# Fitting an antibody to a charged, helical surface

Charged side chains are comfortable in water, so a binder that covers them has to replace the interactions they give up. That is the problem posed by this site on a bacterial addiction module antitoxin, where mostly helical segments mix aspartates, glutamates and arginines with a few nonpolar residues.

Target sequence: MSYNIHLTQSFKQSVKRLGKRYRHVKDDVSKVIESLAHTPTAGALIPGSAGVRKLRVNNSDMAKGKSSGYRLLYLMSDSPDSKLYLLLLYAKSDQTDVTKRDLDELIEALKTETAVTDTQGDAPSEGSPTITKTPE

Starting antibody Fv: VH: DVQLKQSGPGLVQPSQSLSITCTVSGFSLTDYSVHWVRQSPGKGLEWLGVIRRSGNTYYNAAFISRLTISKDNSKSQVFFKMNSLQANDTGIYYCGRSLLSTGMDYWGQGTSVTVSS VL: DIQMTQTTSSLSASLGDRVTISCRASQDISGTVNWYQQKPDGTVKLLIYYTTNLHSGVPSRFSGSGSGTDYSLTISNLEQEDIATYFCQQVGGYSDTFGGGTKLEIK

Structure prediction before any mutation:
């Protein structure tokens, strides 16, 4: 069964910023998203991140010998929702890694973003959307 | 166009409270965090705190006991309140937006604050 | 908290010069440094984020470099409009800290 892809606002903004320098970033990431929906555990777990995964994405706008590519940060929801939340795209050449502060802020924003969606669709008796790290 | 407009009077009596409203346009407070910094002669820039797009707030430890930042997303307003002002709180106070740790890319015009007896 | 030190508080240079402004962190911050320009009228602009990335609309004569604890902003072909005070900022922790600033003047 494939996962349903959810493009968070942080992810959309990061792709827009990268697109100012890399014309083909949307194409590069779209190929990976299709594959990821069928293999959601392809990215490596980031230690201490509450289940955020990191996946390498090819940057077709860079020379082969200089390309470090992009990194895609994402989170798998609990089943039965089978959702994949895309959190951020960054170029490895721009930054070595993502800070713990940024990871925490991305998860915070996701919880707020999905809580509004859950409130519109469901009674929020438990108080928050279920955004959990699912290793597989 | 992205703008942050700051309100508030610049003269404050000692021990009173400072209130500044930062009204934003050209972006949503659900997409960006808003930071507050101040600048005093001789001290340079001091980070005071942030309200993240979630509504969570984080403060410089030196100010946490007397500073409150809040917002109203529907009105595009961020509210800054600092209590118990003293002479060394004199300076220029700025709001600015940020996306994660990429810096404050747009700043308000600043609110000049003088604390005098 | 992480201290950011700009040991040069004032710097004079001629038009067309290459100028380097330094910033040192009290500990390794893994490139989480931003640079700002404050004009004499008080307006502040982001120049560089994450050590090397030029913010949109900033002239290419501005560049950033560094790693670990040592970071630099370089201005090539100095122009009159570059008269300003330059600040570094670290953003790797939950509190941000700024350097004390370097005021750049034209001879």
């Amino acid at each position: 069964m494939s996962y349903n892809i959810h493009l968070t606002q942080s992810f959309k903004q990061s792709v827009k910023r990268l697109g100012k320098r890399y014309r083909h970033v949307k194409d590069d990431v779209s190929k990976v998203i299709e594959s990821l929906a069928h293999t959601p555990t392809a990215g490596a777990l980031i230690p201490g991140s509450a289940g955020v995964r990191k996946l390498r994405v090819n940057n077709s706008d860079m020379a082969k010998g200089k390309s470090s590519g992009y990194r895609l940060l994402y989170l798998m929801s609990d089943s039965p929702d089978s959702k994949l939340y895309l959190l951020l795209l960054y170029a490895k050449s721009d930054q070595t890694d993502v800070t713990k502060r940024d990871l925490d802020e991305l998860i915070e924003a996701l919880k707020t973003e999905t809580a509004v969606t859950d409130t519109q669709g469901d009674a929020p008796s438990e108080g928050s959307p279920t955004i959990t790290k699912t290793p597989e | 166009d992205v703008q942050l407009k700051q309100s508030g009077p610049g003269l404050v009596q000692p021990s009173q409270s400072l209130s500044i409203t930062c009204t934003v346009s050209g972006f949503s407070l659900t997409d960006y965090s808003v930071h507050w910094v101040r600048q005093s002669p001789g001290k340079g820039l001091e980070w005071l705190g942030v309200i993240r797009r979630s509504g969570n707030t984080y403060y410089n430890a030196a100010f946490i006991s007397r500073l409150t930042i809040s917002k109203d997303n529907s009105k595009s307003q961020v509210f800054f309140k600092m209590n118990s002002l003293q002479a060394n709180d004199t300076g220029i106070y700025y709001c600015g937006r940020s996306l994660l740790s990429t810096g404050m890319d747009y700043w308000g015009q600043g609110t000049s604050v003088t604390v005098s007896s | 908290d992480i201290q950011m030190t700009q040991t040069t508080s004032s710097l004079s240079a001629s038009l067309g010069d290459r100028v380097t402004i330094s910033c040192r962190a009290s500990q390794d911050i893994s490139g989480t440094v931003n640079w700002y320009q404050q004009k004499p009228d008080g307006t502040v602009k982001l120049l560089i984020y994450y050590t090397t990335n030029l913010h949109s609309g900033v002239p290419s004569r501005f560049s950033g470099s560094g790693s670990g604890t040592d970071y630099s902003l370089t201005i090539s072909n100095l122009e009159q409009e570059d008269i300003a005070t330059y600040f570094c900022q670290q953003v790797g922790g939950y509190s941000d800290t700024f350097g004390g600033g370097t005021k750049l003047e034209i001879k």

Every structure and binding outcome here is a computational prediction, not a measurement. The prefixes H: and L: mark the binder's heavy and light chains, and target residues have no prefix. Numbering is sequential along each chain. Each variant is built on the running best and compared with it.

## Variant 1

Would H:Arg53Tyr with H:Ser98Met mature affinity?

Result: No, predicted affinity erodes sharply. In CDR-H2, H:Arg53 hydrogen-bonds to Ser10, forms a salt bridge with Glu105 and rests against Ala109, while H:Ser98 in CDR-H3 has no lasting contact. The variant cannot be placed reliably on the target. A rigid ring may fit poorly, or the methionine may disturb its loop. The starting design stays.

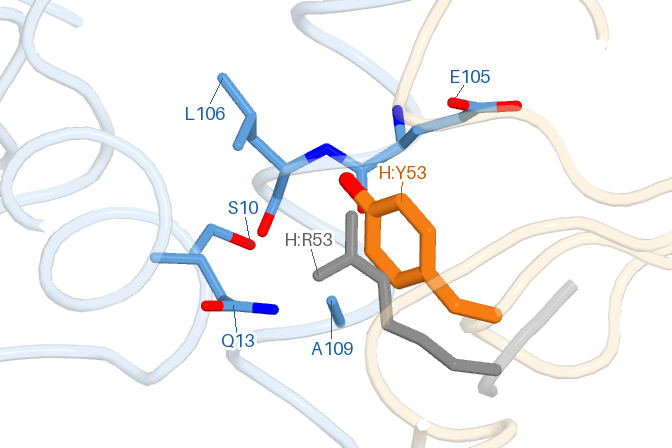
H:Arg53Tyr near Ser10, Glu105 and Ala109, with the old side chain gray, the new one orange and target residues blue. The close-ups each come from a single predicted structure, whose polar contacts are dashed; the text goes by what most predictions agree on, which may be fewer bonds.

## Variant 2

Do H:Arg53Met and L:His55Gln make the antibody bind better?

Result: Yes, predicted binding goes up, and both changes enter the running best. H:Met53 gives up arginine's polar bonds and lies against Glu105, Leu106 and Ala109. Hydrogen bonds also appear from H:Asp31 to Gln9, the H:Ser54 backbone to Thr112, and H:Ser101 to Arg101.

A flexible, nonpolar side chain plausibly suits this helix face. Position L:55 in CDR-L2 makes no steady contact before or after, though an indirect contribution remains possible.

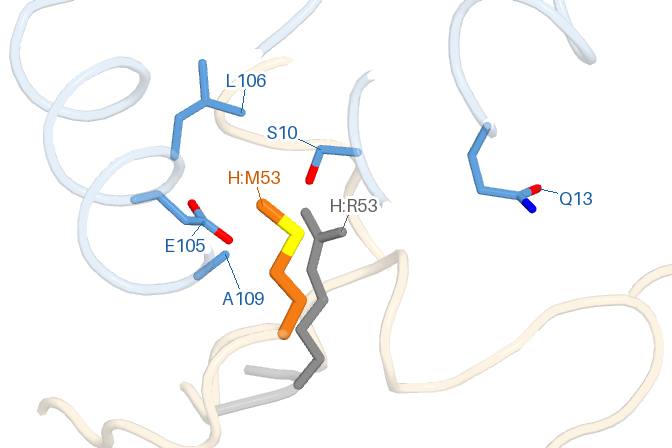
H:Arg53Met beside Ser10, Glu105, Leu106 and Ala109.

## Variant 3

With H:Ser54Leu and H:Leu99Met, would the binder hold on more firmly?

Result: No, its modelled hold is far weaker. H:Ser54 in CDR-H2 hydrogen-bonds to Glu108 and, through its backbone, to Thr112. H:Leu99 in CDR-H3 leans on Arg17. No dependable pose emerges afterward. Replacing a small hydroxyl group with hydrocarbon beside a carboxylate could be costly, but either change may be responsible.

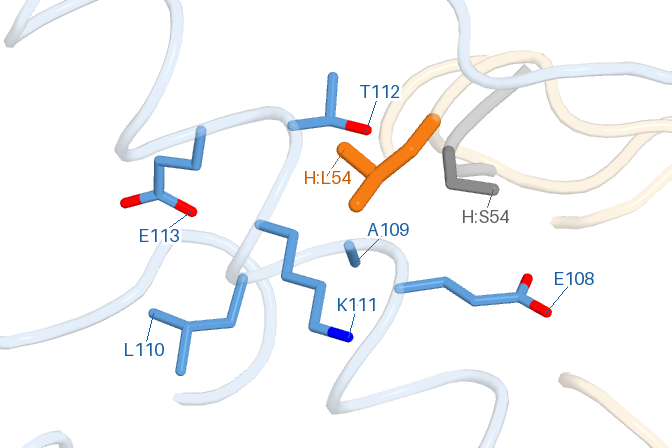
H:Ser54Leu laid onto the earlier pose, near Glu108, Ala109 and Thr112.

## Variant 4

Which way does affinity move with H:Tyr59Leu?

Result: Predicted affinity stays about level, so the change is not kept. This CDR-H2 tyrosine only grazes Pro135, and leucine only grazes Thr132 and Thr134. The pose shifts and the L:Val91 backbone gains a hydrogen bond to Arg101, without evident benefit. The ring seems to contribute little.

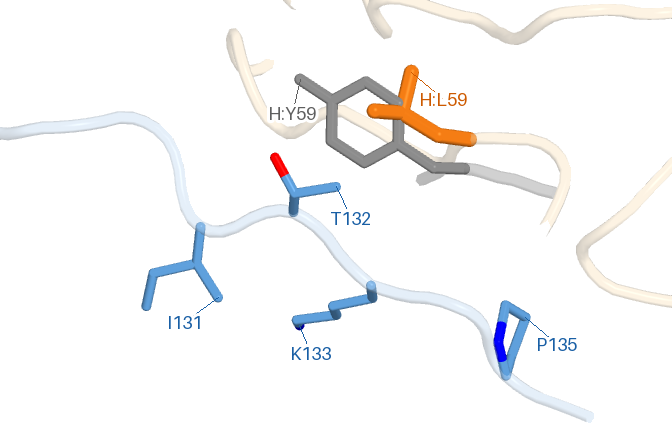
H:Tyr59Leu with Ile131, Thr132, Lys133 and Pro135.

## Variant 5

Is H:Leu100Asn favorable or unfavorable for binding?

Result: Strongly unfavorable, in the prediction. H:Leu100 in CDR-H3 nestles among Leu88, Asp102, Glu105 and Leu106, and with asparagine the complex has no trustworthy arrangement. The two side chains are similar in size, which suggests a polarity problem: an amide sheds water at a cost that the target's leucines cannot repay.

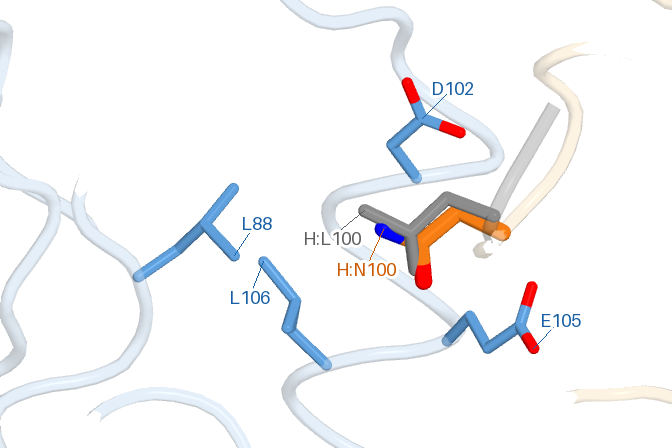
H:Leu100Asn laid onto the earlier pose, among Leu88, Asp102, Glu105 and Leu106.

## Variant 6

Does the variant with L:Val91Glu and L:Ser95Thr grip more tightly?

Result: Seemingly not; its computed grip loosens greatly. Both CDR-L3 residues start by brushing Arg101. L:Glu91 still only brushes it, forming no salt bridge, and L:Thr95 has no steady contact. The binder shifts, losing the H:Ser54 hydrogen bond and H:Tyr58 packing at Glu108, along with the L:Tyr50 hydrogen bond to Asp102. Those wider losses may explain the drop.

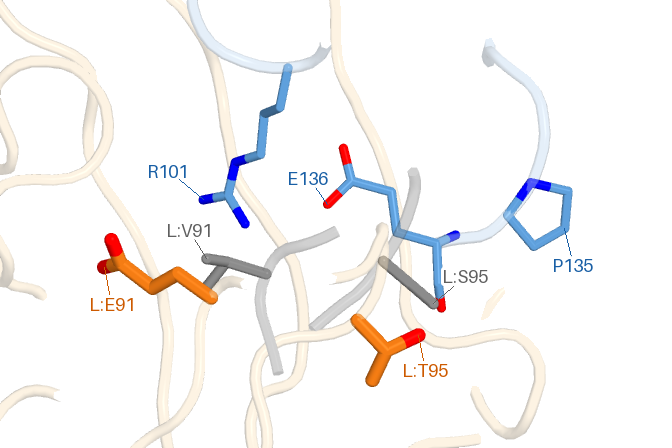
L:Val91Glu and L:Ser95Thr with Arg101, Pro135 and Glu136.

## Variant 7

Would H:Tyr32Phe plus L:Ser95Ile count as affinity maturation?

Result: No, predicted affinity stays roughly flat, and neither change is kept. In CDR-H1, position H:32 skims Arg17 with or without its hydroxyl. In CDR-L3, isoleucine loses serine's faint contact with Arg101. Little is gained or lost at the interface.

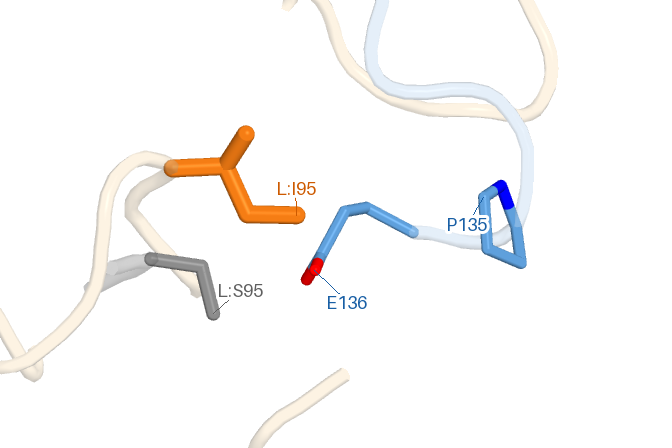
L:Ser95Ile shown with Pro135 and Glu136.

## Variant 8

Does binding improve with H:Arg52Ile and H:Ser101Asn?

Result: No, the variant is predicted to bind far worse. H:Arg52 in CDR-H2 sits near the like-charged Arg101, but it also lies against Glu105 and forms a salt bridge with Glu108. H:Ser101 in CDR-H3 hydrogen-bonds to Arg101 and Asp102. The new pose is too uncertain to read. Isoleucine cannot form the salt bridge and asparagine may crowd serine's spot, so both are suspects.

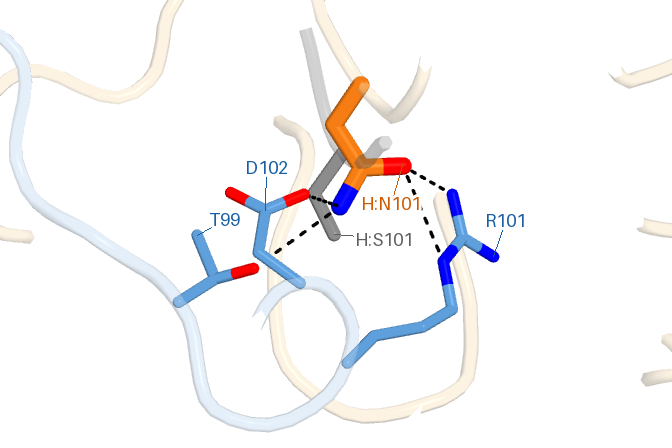
H:Ser101Asn beside Thr99, Arg101 and Asp102.

## Variant 9

Would L:Ser95Thr alone give a firmer hold?

Result: Yes, the predicted hold is firmer, and the change joins the running best. The CDR-L3 serine's glancing contact with Arg101 disappears, threonine finds no steady partner, and the pose shifts. These contacts do not explain the gain. The outcome does suggest that variant 6 suffers from L:Val91Glu, alone or in combination.

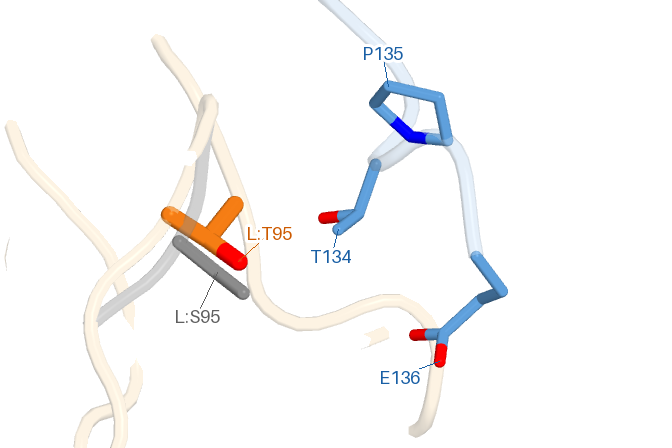
L:Ser95Thr shown with Thr134, Pro135 and Glu136.

## Variant 10

Where does affinity go with H:Asn56Arg and H:Thr57Ser?

Result: Essentially nowhere in the model, so the running best stands. In CDR-H2, H:Arg56 keeps asparagine's contact with Glu108, adds a salt bridge to it and reaches Thr132. Position H:57 trades a light touch on Ile131 for others on Thr132, Lys133 and Pro135. Further contacts form with Lys133 and Pro135, but H:Arg52 stops packing against Glu108. The arginines may be competing for that glutamate.

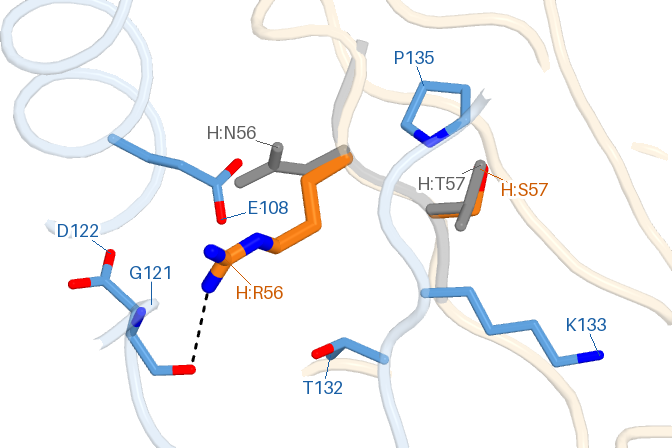
H:Asn56Arg and H:Thr57Ser near Glu108, Thr132 and Lys133, with the old binder laid onto the new pose.

## Variant 11

Does L:Asn53Lys help or hurt binding?

Result: Neither; it is predicted to be about neutral and is left behind. The CDR-L2 asparagine scarcely reaches Asp94 and Gln95, whereas the longer lysine lies against both. No salt bridge forms, and the extra contact may only offset the cost of restraining a flexible side chain.

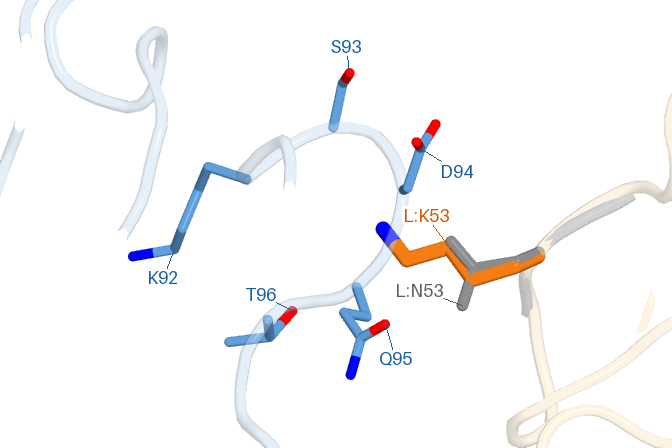
L:Asn53Lys beside Ser93, Asp94 and Gln95.

## Variant 12

Does the H:Leu100Arg variant hold the target more tightly?

Result: Seemingly not; its predicted grip is much looser. In the running best, this CDR-H3 leucine fits against Asp102, Glu105 and Leu106. Arginine yields no convincing pose despite the nearby acids. As with asparagine, the likely trouble is a polar group in a space better suited to hydrocarbon.

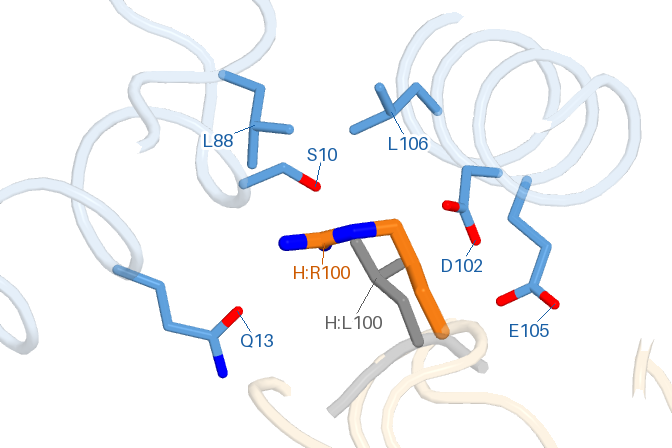
H:Leu100Arg among Leu88, Asp102, Glu105 and Leu106.

## Variant 13

Are H:Leu99Ile and L:Val91Pro an affinity-maturing pair?

Result: No, computed affinity falls steeply. In CDR-H3, isoleucine only grazes Arg17, where leucine sits snugly. In CDR-L3, proline loses valine's slight contact with Arg101. The pose shifts and H:Met53 leaves Leu106 and Ala109, while H:Ser33 gains a hydrogen bond to Glu105 and L:Asn53 replaces L:Tyr49 at the Asp94 backbone. Both new residues restrict backbone shape, so either could distort its loop.

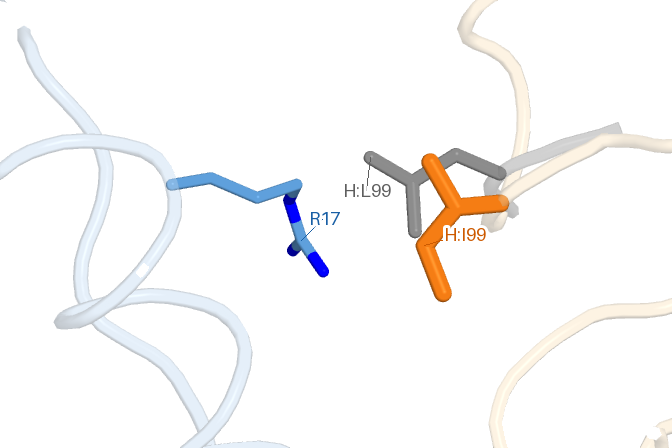
H:Leu99Ile beside Arg17.

## Variant 14

Do H:Tyr58Phe and H:Leu100Ser make a better binder?

Result: No, predicted binding is far worse. H:Tyr58 in CDR-H2 hydrogen-bonds to Glu108 with a hydroxyl that phenylalanine lacks. In CDR-H3, serine is probably too small and polar to replace leucine against Asp102, Glu105 and Leu106. No reliable pose remains. The earlier H:Leu100 changes cast suspicion on the serine, but the hydroxyl's value is not tested separately.

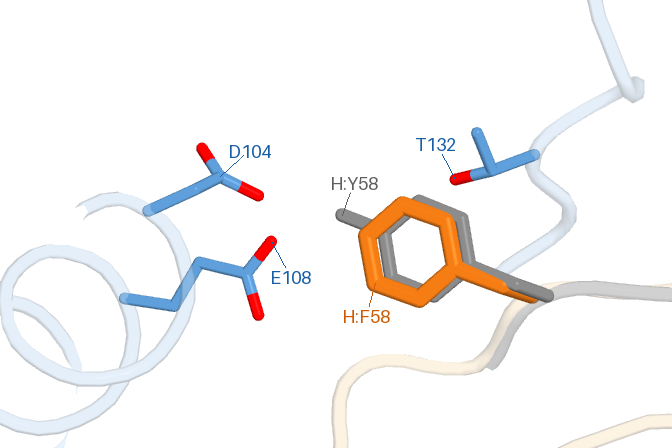
H:Tyr58Phe laid onto the earlier pose, near Asp104, Glu108 and Thr132.

## Variant 15

If the binder carried H:Tyr58Arg and H:Tyr59Arg, would it hold more firmly?

Result: No, it is expected to hold much less firmly. In CDR-H2, H:Arg58 abandons Glu108 and lands against the like-charged Arg101, while H:Arg59 loses tyrosine's contact with Ile131. The shifted binder gains hydrogen bonds to Gln13 and Arg17, but H:Asp31 lets go of Gln9 and H:Met53 of Leu106. Repulsion and lost aromatic packing may both contribute.

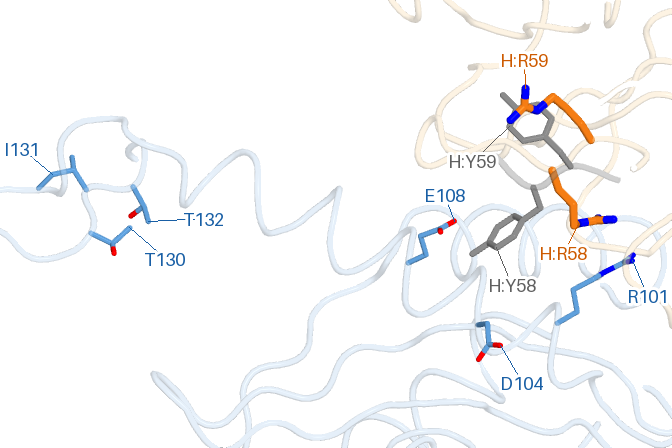
H:Tyr58Arg and H:Tyr59Arg with Arg101, Glu108 and Ile131.

## Variant 16

In which direction does H:Thr57Gln move affinity?

Result: Modelled affinity stays about where it is, and threonine is retained. A marginal contact with Ile131 gives way to a backbone-to-backbone hydrogen bond between this CDR-H2 position and Thr132. That target loop may be too mobile for the bond to add much.

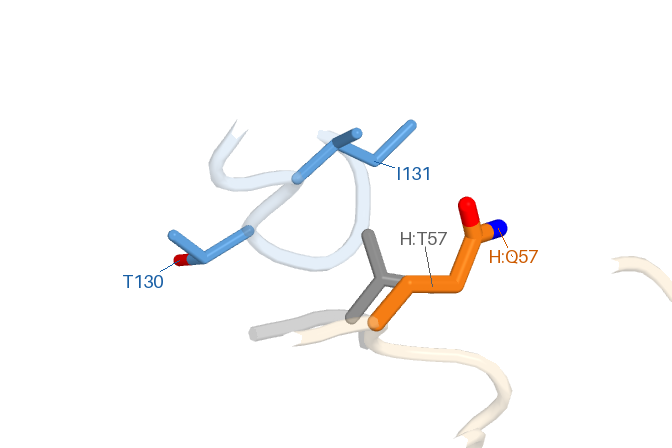
H:Thr57Gln near Thr130 and Ile131.

## Variant 17

Do H:Thr102Arg and L:Gly93Leu tighten the grip?

Result: Seemingly yes; predicted binding improves, and both changes are kept. In CDR-H3, threonine has no steady partner, but arginine reaches Gln95 with a hydrogen bond. In CDR-L3, glycine hardly meets Arg101, whereas L:Leu93 makes a backbone hydrogen bond to it and rests against Lys100 and Asp104.

H:Ser101 also gains a hydrogen bond to Thr99 and packing against Arg101, and the L:Gly92 backbone bonds to Arg101. Longer side chains appear to extend the interface, though neither change can take the credit alone.

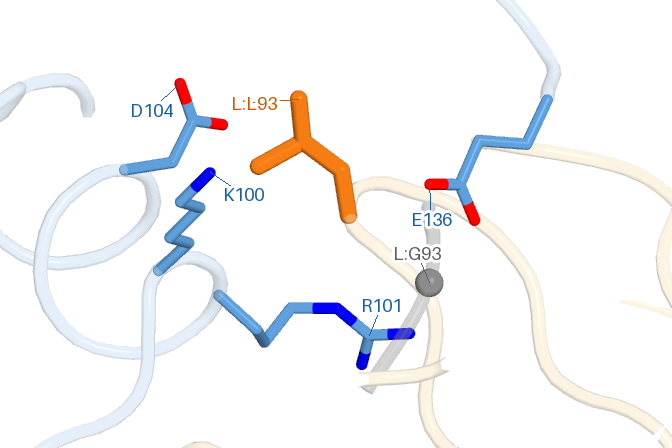
L:Gly93Leu with Lys100, Arg101, Asp104 and Glu136.

## What this target wants

The overall best is variant 17, which is predicted to bind far better than the start. It carries H:Arg53Met, H:Thr102Arg, L:His55Gln, L:Gly93Leu and L:Ser95Thr, and its interface is modelled with confidence.

Final sequence: VH: DVQLKQSGPGLVQPSQSLSITCTVSGFSLTDYSVHWVRQSPGKGLEWLGVIRMSGNTYYNAAFISRLTISKDNSKSQVFFKMNSLQANDTGIYYCGRSLLSRGMDYWGQGTSVTVSS VL: DIQMTQTTSSLSASLGDRVTISCRASQDISGTVNWYQQKPDGTVKLLIYYTTNLQSGVPSRFSGSGSGTDYSLTISNLEQEDIATYFCQQVGLYTDTFGGGTKLEIK

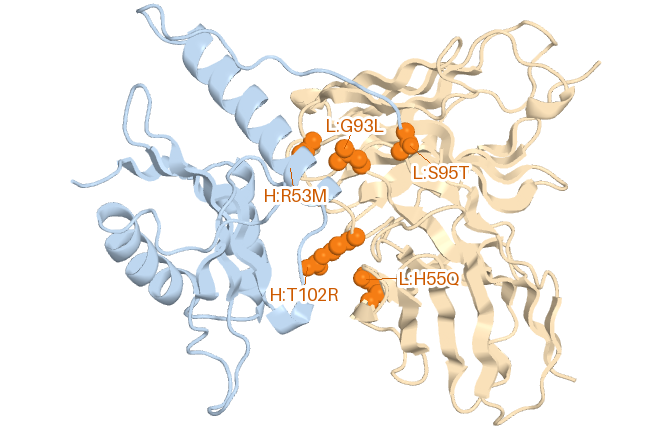
The final complex, with the target pale blue, the binder pale orange and side chains that differ from the start as orange spheres.

For all the site's charge, the predictions favor nonpolar side chains around Leu88, Leu106 and Ala109: leucine at H:100 and flexible methionine at H:53. Around these they favor well-placed polar partners. H:Arg52, H:Ser54, H:Asn56 and H:Tyr58 surround Glu108, the small H:Ser101 bonds to Thr99 and Asp102, and L:Asp96 and the CDR-L3 backbone hold Arg101.

Farther out, they favor keeping H:Leu99 against Arg17 and adding the reach of H:Arg102 and L:Leu93 together. Threonine at L:95 helps for reasons that remain unclear. Much of this evidence comes from paired changes, so individual preferences are tentative.

The clearest thing to avoid is a polar or charged residue at H:100. The predictions also disfavor variants that strip Glu108 of its partners or put glutamate or proline at L:91, and they offer little reward for extra contacts with the loop from Ile131 to Pro135.